# Editing a minibinder against head decoration protein D

The target was bacteriophage lambda head decoration protein D from Nocardia, or possibly one domain of it.

Target sequence: MPHLFISGQYFLASGMTKNGTRKMTAAMTEVPDWTADTAGYPGSVLVGNALKVQGAKAGASLVANVTFAGGSSNPSQQAQLMVNGVQVATSGPVSGTSGVLIISGTADLKDGDLITVQAQCTASFSGWESTIQAGTGTFVRIS

Starting minibinder: MTLEEAAAEAKKDRGSARALAEMLRNFLKNPPKDFRKAKKLNEKYGEKENIKEVREIYREPEEEAKKALKELEEALGQ

In silico complex, binder last:
């Protein structure tokens, strides 16, 4: 492909999927361990636990699903999308021992911006929180 | 608060102790779907596989619930 990212405007749609599981806690904390979704979004790049924005786009779409399971005694869970540590969208709380937190929003994204996910789960007792599931059911995408 | 801490607090009041004990009995008798799935995996693979989901979803909550329930029942004279 002779296509080059030189001067001018470009924006690369990209994504990541959760690598391994993560038991949530009551604190709204960063969700670690992701794999770049290069099969669905060629050229996707991570920096640590963040999806790296490549190019720039005003009003870019950000979407995420956080699949959770294994909670006890009807916990409540919520997740949010962060751009450089600033919240840009949230799922709102969802009660249940399993389900999906769905996050959708827009933001003006610039080259090098870092997209992360934070999550929390409020359970009857500490240690009874639900667990974020690995794989294609837990993802972040920008377009 | 942990379940251990909740049980210790509940023992200070007989009504609270009964309520928590009943909740734990119901949890152990009719556990959630994912707990039941993890229990089946534990029976199939056993402790030596040390599967993180089985430990976190099934073994740890079950152990905590059984321990707390035993303590509450002893306090209630049951």
């Amino acid at each position: 492909m002779p296509h080059l990212f030189i001067s001018g405007q470009y924006f690369l749609a990209s994504g990541m999927t959760k690598n391994g599981t993560r038991k949530m806690t009551a604190a709204m904390t960063e969700v670690p361990d992701w794999t770049a979704d290069t099969a669905g979004y060629p050229g996707s790049v991570l920096v640590g636990n963040a999806l790296k924005v490549q190019g720039a786009k005003a009003g870019a779409s950000l979407v995420a699903n956080v699949t959770f399971a294994g909670g006890s005694s009807n916990p409540s869970q919520q997740a949010q999308l962060m751009v450089n540590g600033v919240q840009v969208a949230t799922s709102g709380p969802v009660s249940g021992t399993s389900g999906v937190l769905i996050i959708s929003g827009t933001a003006d994204l610039k080259d090098g911006d870092l997209i992360t996910v934070q999550a929390q789960c409020t359970a009857s007792f500490s240690g009874w929180e639900s667990t974020i599931q690995a794989g294609t059911g837990t993802f972040v995408r920008i377009s | 608060m942990t379940l251990e801490e909740a049980a210790a607090e509940a023992k200070k009041d007989r009504g609270s102790a009964r309520a928590l004990a009943e909740m734990l009995r119901n949890f152990l008798k009719n556990p959630p779907k994912d707990f039941r799935k993890a229990k089946k995996l534990n029976e199939k693979y056993g402790e030596k596989e040390n599967i993180k989901e089985v430990r976190e979803i099934y073994r740890e909550p079950e152990e905590e619930a059984k321990k707390a329930l035993k303590e509450l029942e002893e306090a209630l004279g049951q």

All structures and binding effects described here were computed, and none was measured.

## Trial 1

L3Y with E64W decreased predicted affinity. In the starting binder's first helix, L3 lay against the target's F125 and W128, while E64, in the third helix, hydrogen-bonded to W128. The variant could not be placed reliably, perhaps because two bulky rings crowded this aromatic patch.

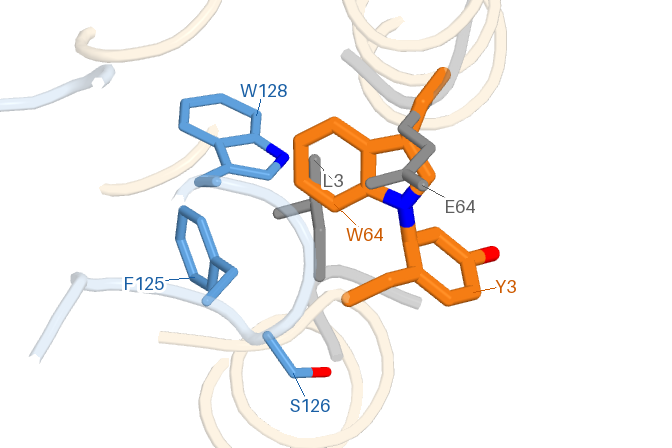
L3Y and E64W overlaid on the earlier pose near target F125, S126 and W128, with old side chains gray, new ones orange and target residues blue. Throughout, dashed lines are the polar contacts of just the one model drawn; the discussion ignores those that don't recur across predictions.

## Trial 2

L3F and E64L together were predicted to be damaging, again leaving the binding mode uncertain. Leucine cannot make glutamate's hydrogen bond to target W128, and phenylalanine may fit poorly where leucine sat. The starting design remained the best so far.

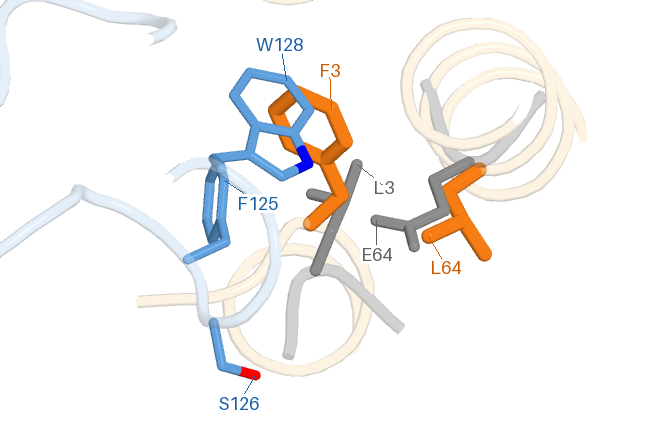
L3F and E64L overlaid on the earlier pose near target F125, S126 and W128.

## Trial 3

With A6K and I57Q, predicted affinity increased greatly. In the first helix, K6 kept alanine's contact with target F125, offering the ring a longer aliphatic stem. In the third, Q57 still lay against target G70, and its amide added a hydrogen bond to T131 that isoleucine could not make.

The pose also shifted: binder F27 reached target S73, N42 hydrogen-bonded to target Q133, and D34 traded target G70 for T97. Neither edit can be credited alone, and both were carried forward.

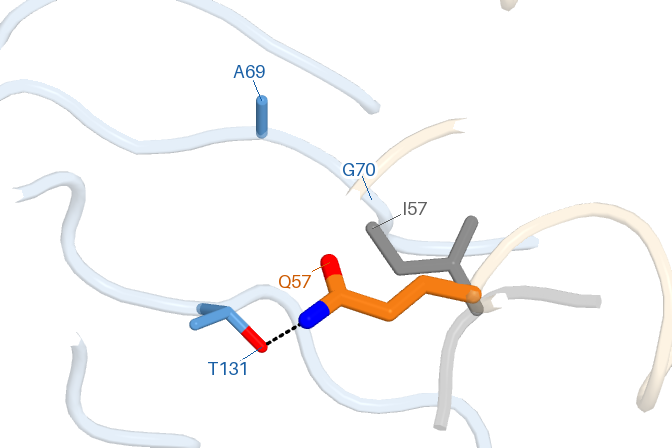
I57Q beside target A69, G70 and T131.

## Trial 4

A38V and Y58Q were predicted to be tolerated, with essentially no change. Binder position 38, in the second helix, only grazed the target either way. In the third helix, Y58 had rested on target G70 and hydrogen-bonded to the backbones of G70 and T97. Glutamine kept the G70 contact and bonded to the G71 backbone instead, a plausible polar substitute. Neither edit was kept.

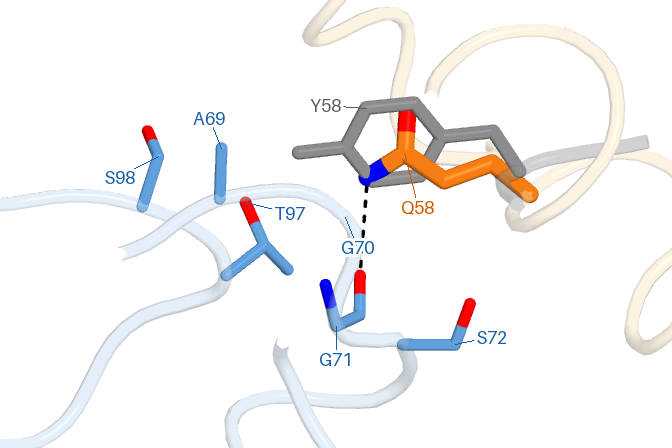
Y58Q near target G70, G71 and T97.

## Trial 5

Predicted affinity decreased with E53Q and Y58G. In the binder's third helix, E53 had hydrogen-bonded to target T21, which the neutral glutamine merely brushed. Glycine gave up all of Y58's contacts and also tends to destabilize helices. Either change could explain the result.

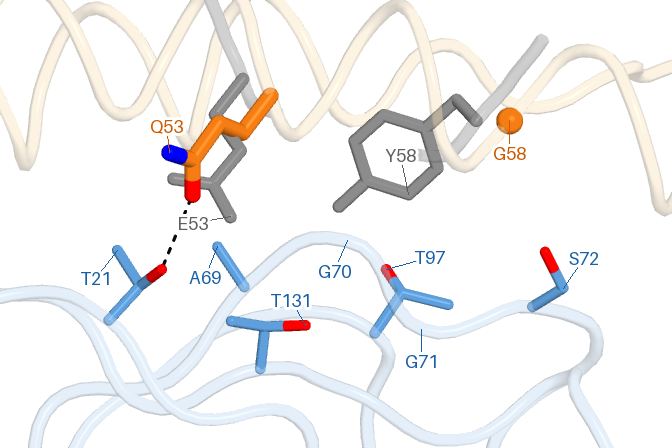
E53Q and Y58G near target T21, G70 and T97.

## Trial 6

The pair Y45S and Q57N was predicted to be damaging. Y45, in the binder's second helix, had covered target G137, whereas the small serine only skimmed A134 and T136. N57 preserved the G70 contact and T131 hydrogen bond, but neighboring Y58 lost both its bonds to the target backbone. Keeping the T131 bond was apparently not enough.

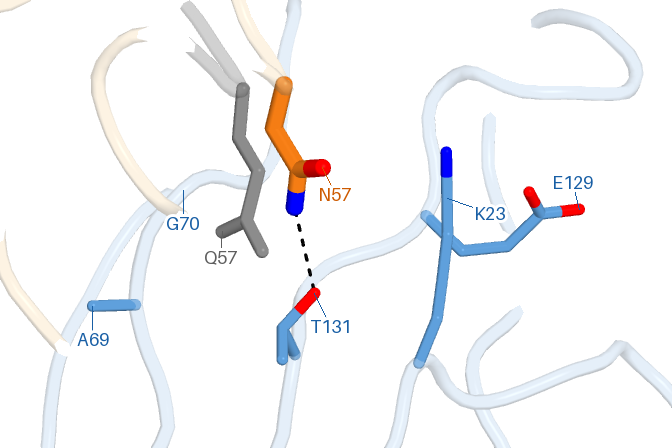
Q57N near target A69, G70 and T131.

## Trial 7

F27Q and Y58L sharply decreased predicted affinity. F27, in the binder's second helix, had nestled against target S72, S73 and W128. The variant docked elsewhere, with Q27 bonding to the backbone of target H3, F5 and I6, and L58 touching target G8. Losing both a hydrophobic ring and tyrosine's hydrogen bonds probably undermined the original site.

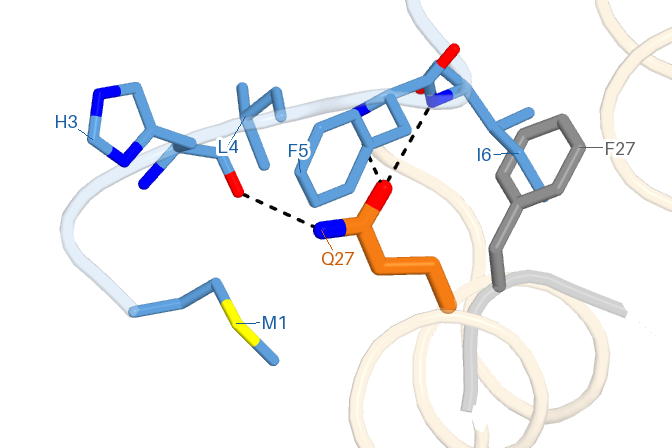
F27Q near target H3, L4, F5 and I6, with the old binder overlaid on the new pose.

## Trial 8

Combining E47R with Q57L was predicted to be damaging. E47, in a binder loop, had touched target A134 and G135, but the oppositely charged arginine found no lasting partner. L57 lay against target G70 and T131 with no means of hydrogen bonding. Binder N50 also lost target Q133 and A134, and E53 lost its packing with T21, suggesting that this whole edge loosened.

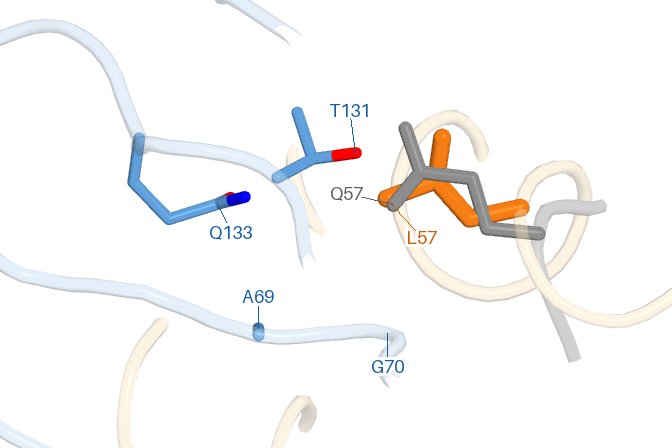
Q57L near target G70, T131 and Q133.

## Trial 9

L3E with Y58H brought a large decrease in predicted affinity. No dependable pose emerged, so the explanation is tentative. Glutamate put a charge where leucine had met target F125 and W128, and the shorter histidine may not reach the backbone groups that tyrosine did.

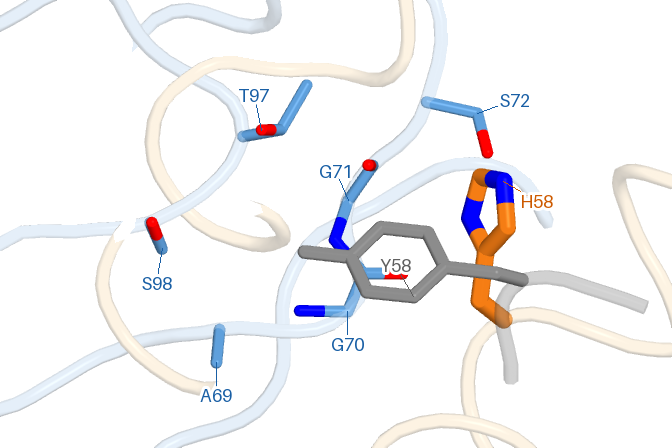
Y58H overlaid on the earlier pose near target G70, G71 and T97.

## Trial 10

M1K and E53F were predicted to be severely damaging, and the binder's placement became unclear. Its terminal M1 had made a backbone-to-backbone hydrogen bond with target S126, which lysine could in principle retain. Phenylalanine cannot replace E53's bond to target T21, making it the more obvious suspect, though it was not tested alone.

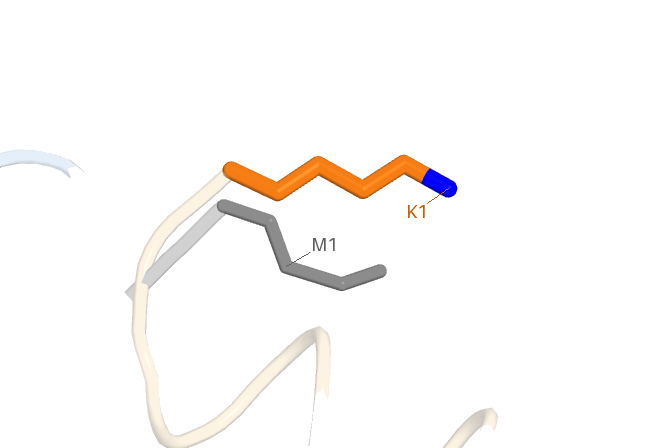
M1K, with no target residue near enough to be drawn.

## Trial 11

For L3E and D34E, predicted affinity decreased steeply. D34, in the binder's second helix, had touched target T97, and glutamate kept its charge while adding length. The variant had no trustworthy pose. Both trials containing L3E fared very poorly, hinting that charge is unwelcome beside the target's two rings.

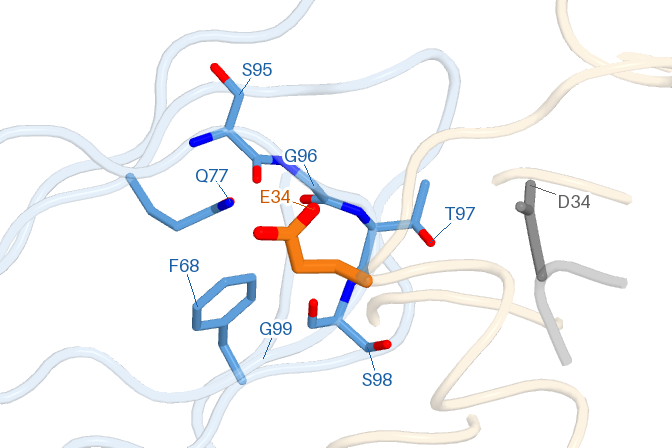
D34E overlaid on the earlier pose near target G96, T97 and S98.

## Trial 12

F27L together with N42S was predicted to be highly damaging. The smaller L27 kept target W128 and reached F125, but left S72 and S73. Further along the second helix, serine seemed too short to preserve N42's hydrogen bond to target Q133. The pose shifted, and despite some new contacts, binder M1 lost target S126 and L3 lost W128.

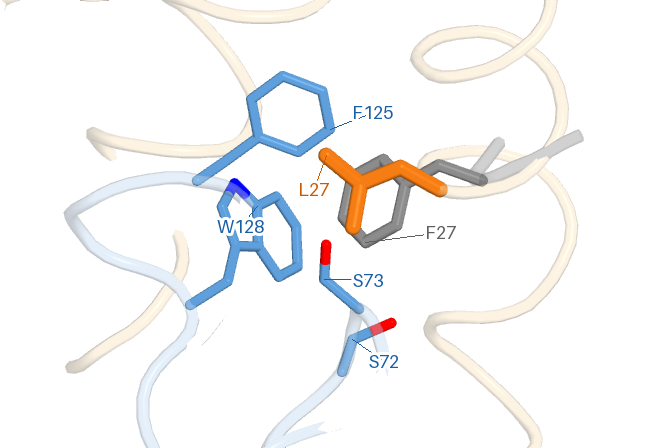
F27L near target S72, S73, F125 and W128, with the old binder overlaid on the new pose.

## Trial 13

L3I and A38M decreased predicted affinity. I3 still met target F125 and W128, and M38 made firmer contact with target A69. Binder L24 gained target F125, while D34 lost T97. These modest differences do not clearly explain the outcome.

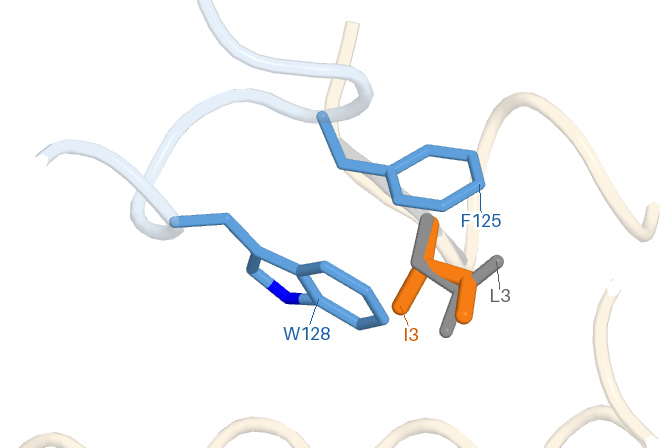
L3I beside target F125 and W128.

## Trial 14

L20F and E22R, both in the binder's second helix, were predicted to be advantageous. F20 retained leucine's contact with target F125, plausibly with better ring-to-ring packing. Position 22 had no persistent target contact before or after, so any effect of its charge reversal was presumably indirect.

Elsewhere, binder Y45 and E47 gained hydrogen bonds to target T136, while Q57 lost its bond to T131 and N50 and V54 each lost a contact. The edits' contributions cannot be separated, and this variant became the best design so far.

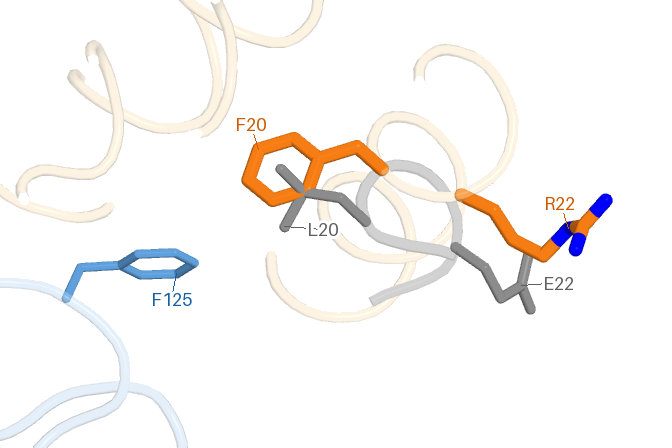
L20F and E22R with target F125.

## Trial 15

With L3F and E64I, predicted affinity decreased markedly, and no convincing pose remained. As in the first two trials, an aromatic residue replaced binder L3 while E64's hydrogen-bonding carboxylate was removed. All three results suggest that simply adding hydrophobic bulk around target W128 does not suit it.

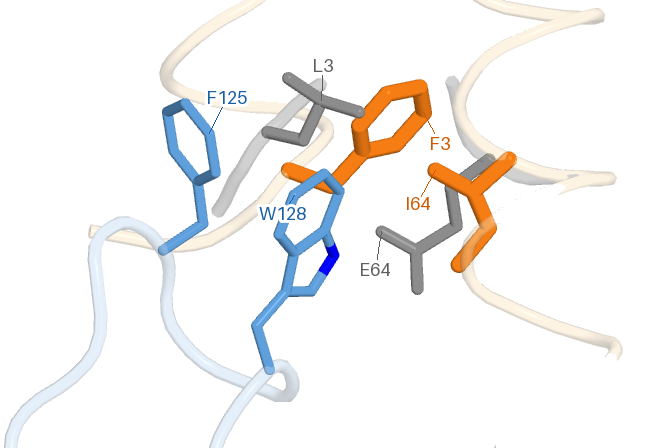
L3F and E64I overlaid on the earlier pose near target F125 and W128.

## Trial 16

M23L and L41S, in the binder's second helix, were predicted to be damaging. M23 had reached target F125, and L41 had covered the strand residues T67, S98 and G99. Neither shorter replacement held a contact, and binder E47 lost its bonds to target T136. Reduced packing was a likely cause.

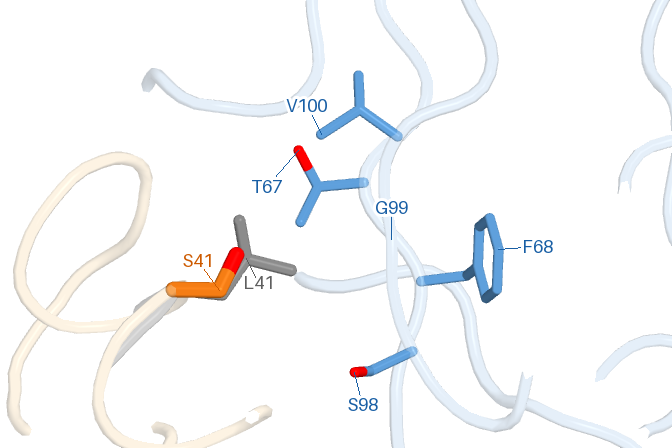
L41S near target T67, S98 and G99.

## What this target wants from a binder

The best design overall came from trial 14. It carried A6K, I57Q, L20F and E22R, with a confidently modelled interface and far higher predicted affinity than the start.

Final sequence: MTLEEKAAEAKKDRGSARAFARMLRNFLKNPPKDFRKAKKLNEKYGEKENIKEVREQYREPEEEAKKALKELEEALGQ

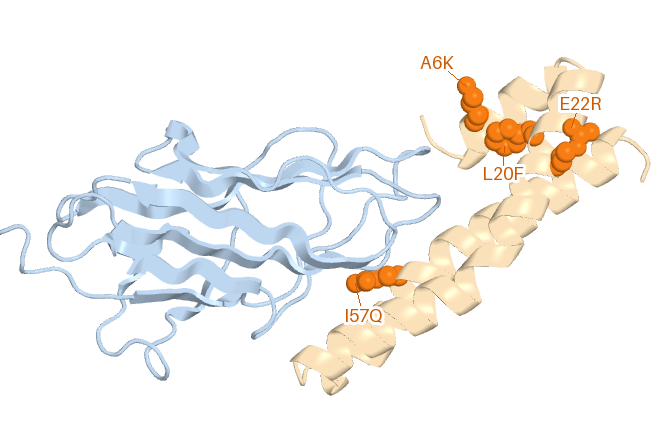
The final complex, with the target pale blue, the binder pale orange and side chains changed from the start as orange spheres.

The predictions favor well-fitted nonpolar cover for the target's F125 and W128, supplied by binder L3, F20, M23, F27 and probably the stem of K6, with E64 hydrogen-bonding to W128. They also favor side chains large enough to cover the target's strands and adjoining loop, as binder L41 and Y45 did.

Around these, the predictions favor polar partners: binder D34 for target T97, N42 for Q133, E47 for T136 and E53 for T21. Beside target G70, they favor glutamine at binder position 57, although its T131 bond appeared dispensable, and a long hydrogen-bonding residue, tyrosine or glutamine, at 58.

The changes to avoid appear to be charge or aromatic bulk at binder position 3, replacing F27, shortening the side chains at 23, 41 or 45, and swapping the polar residues at 53, 57, 58 or 64 for hydrophobic ones. Because every edit came paired with another, each of these preferences remains an inference.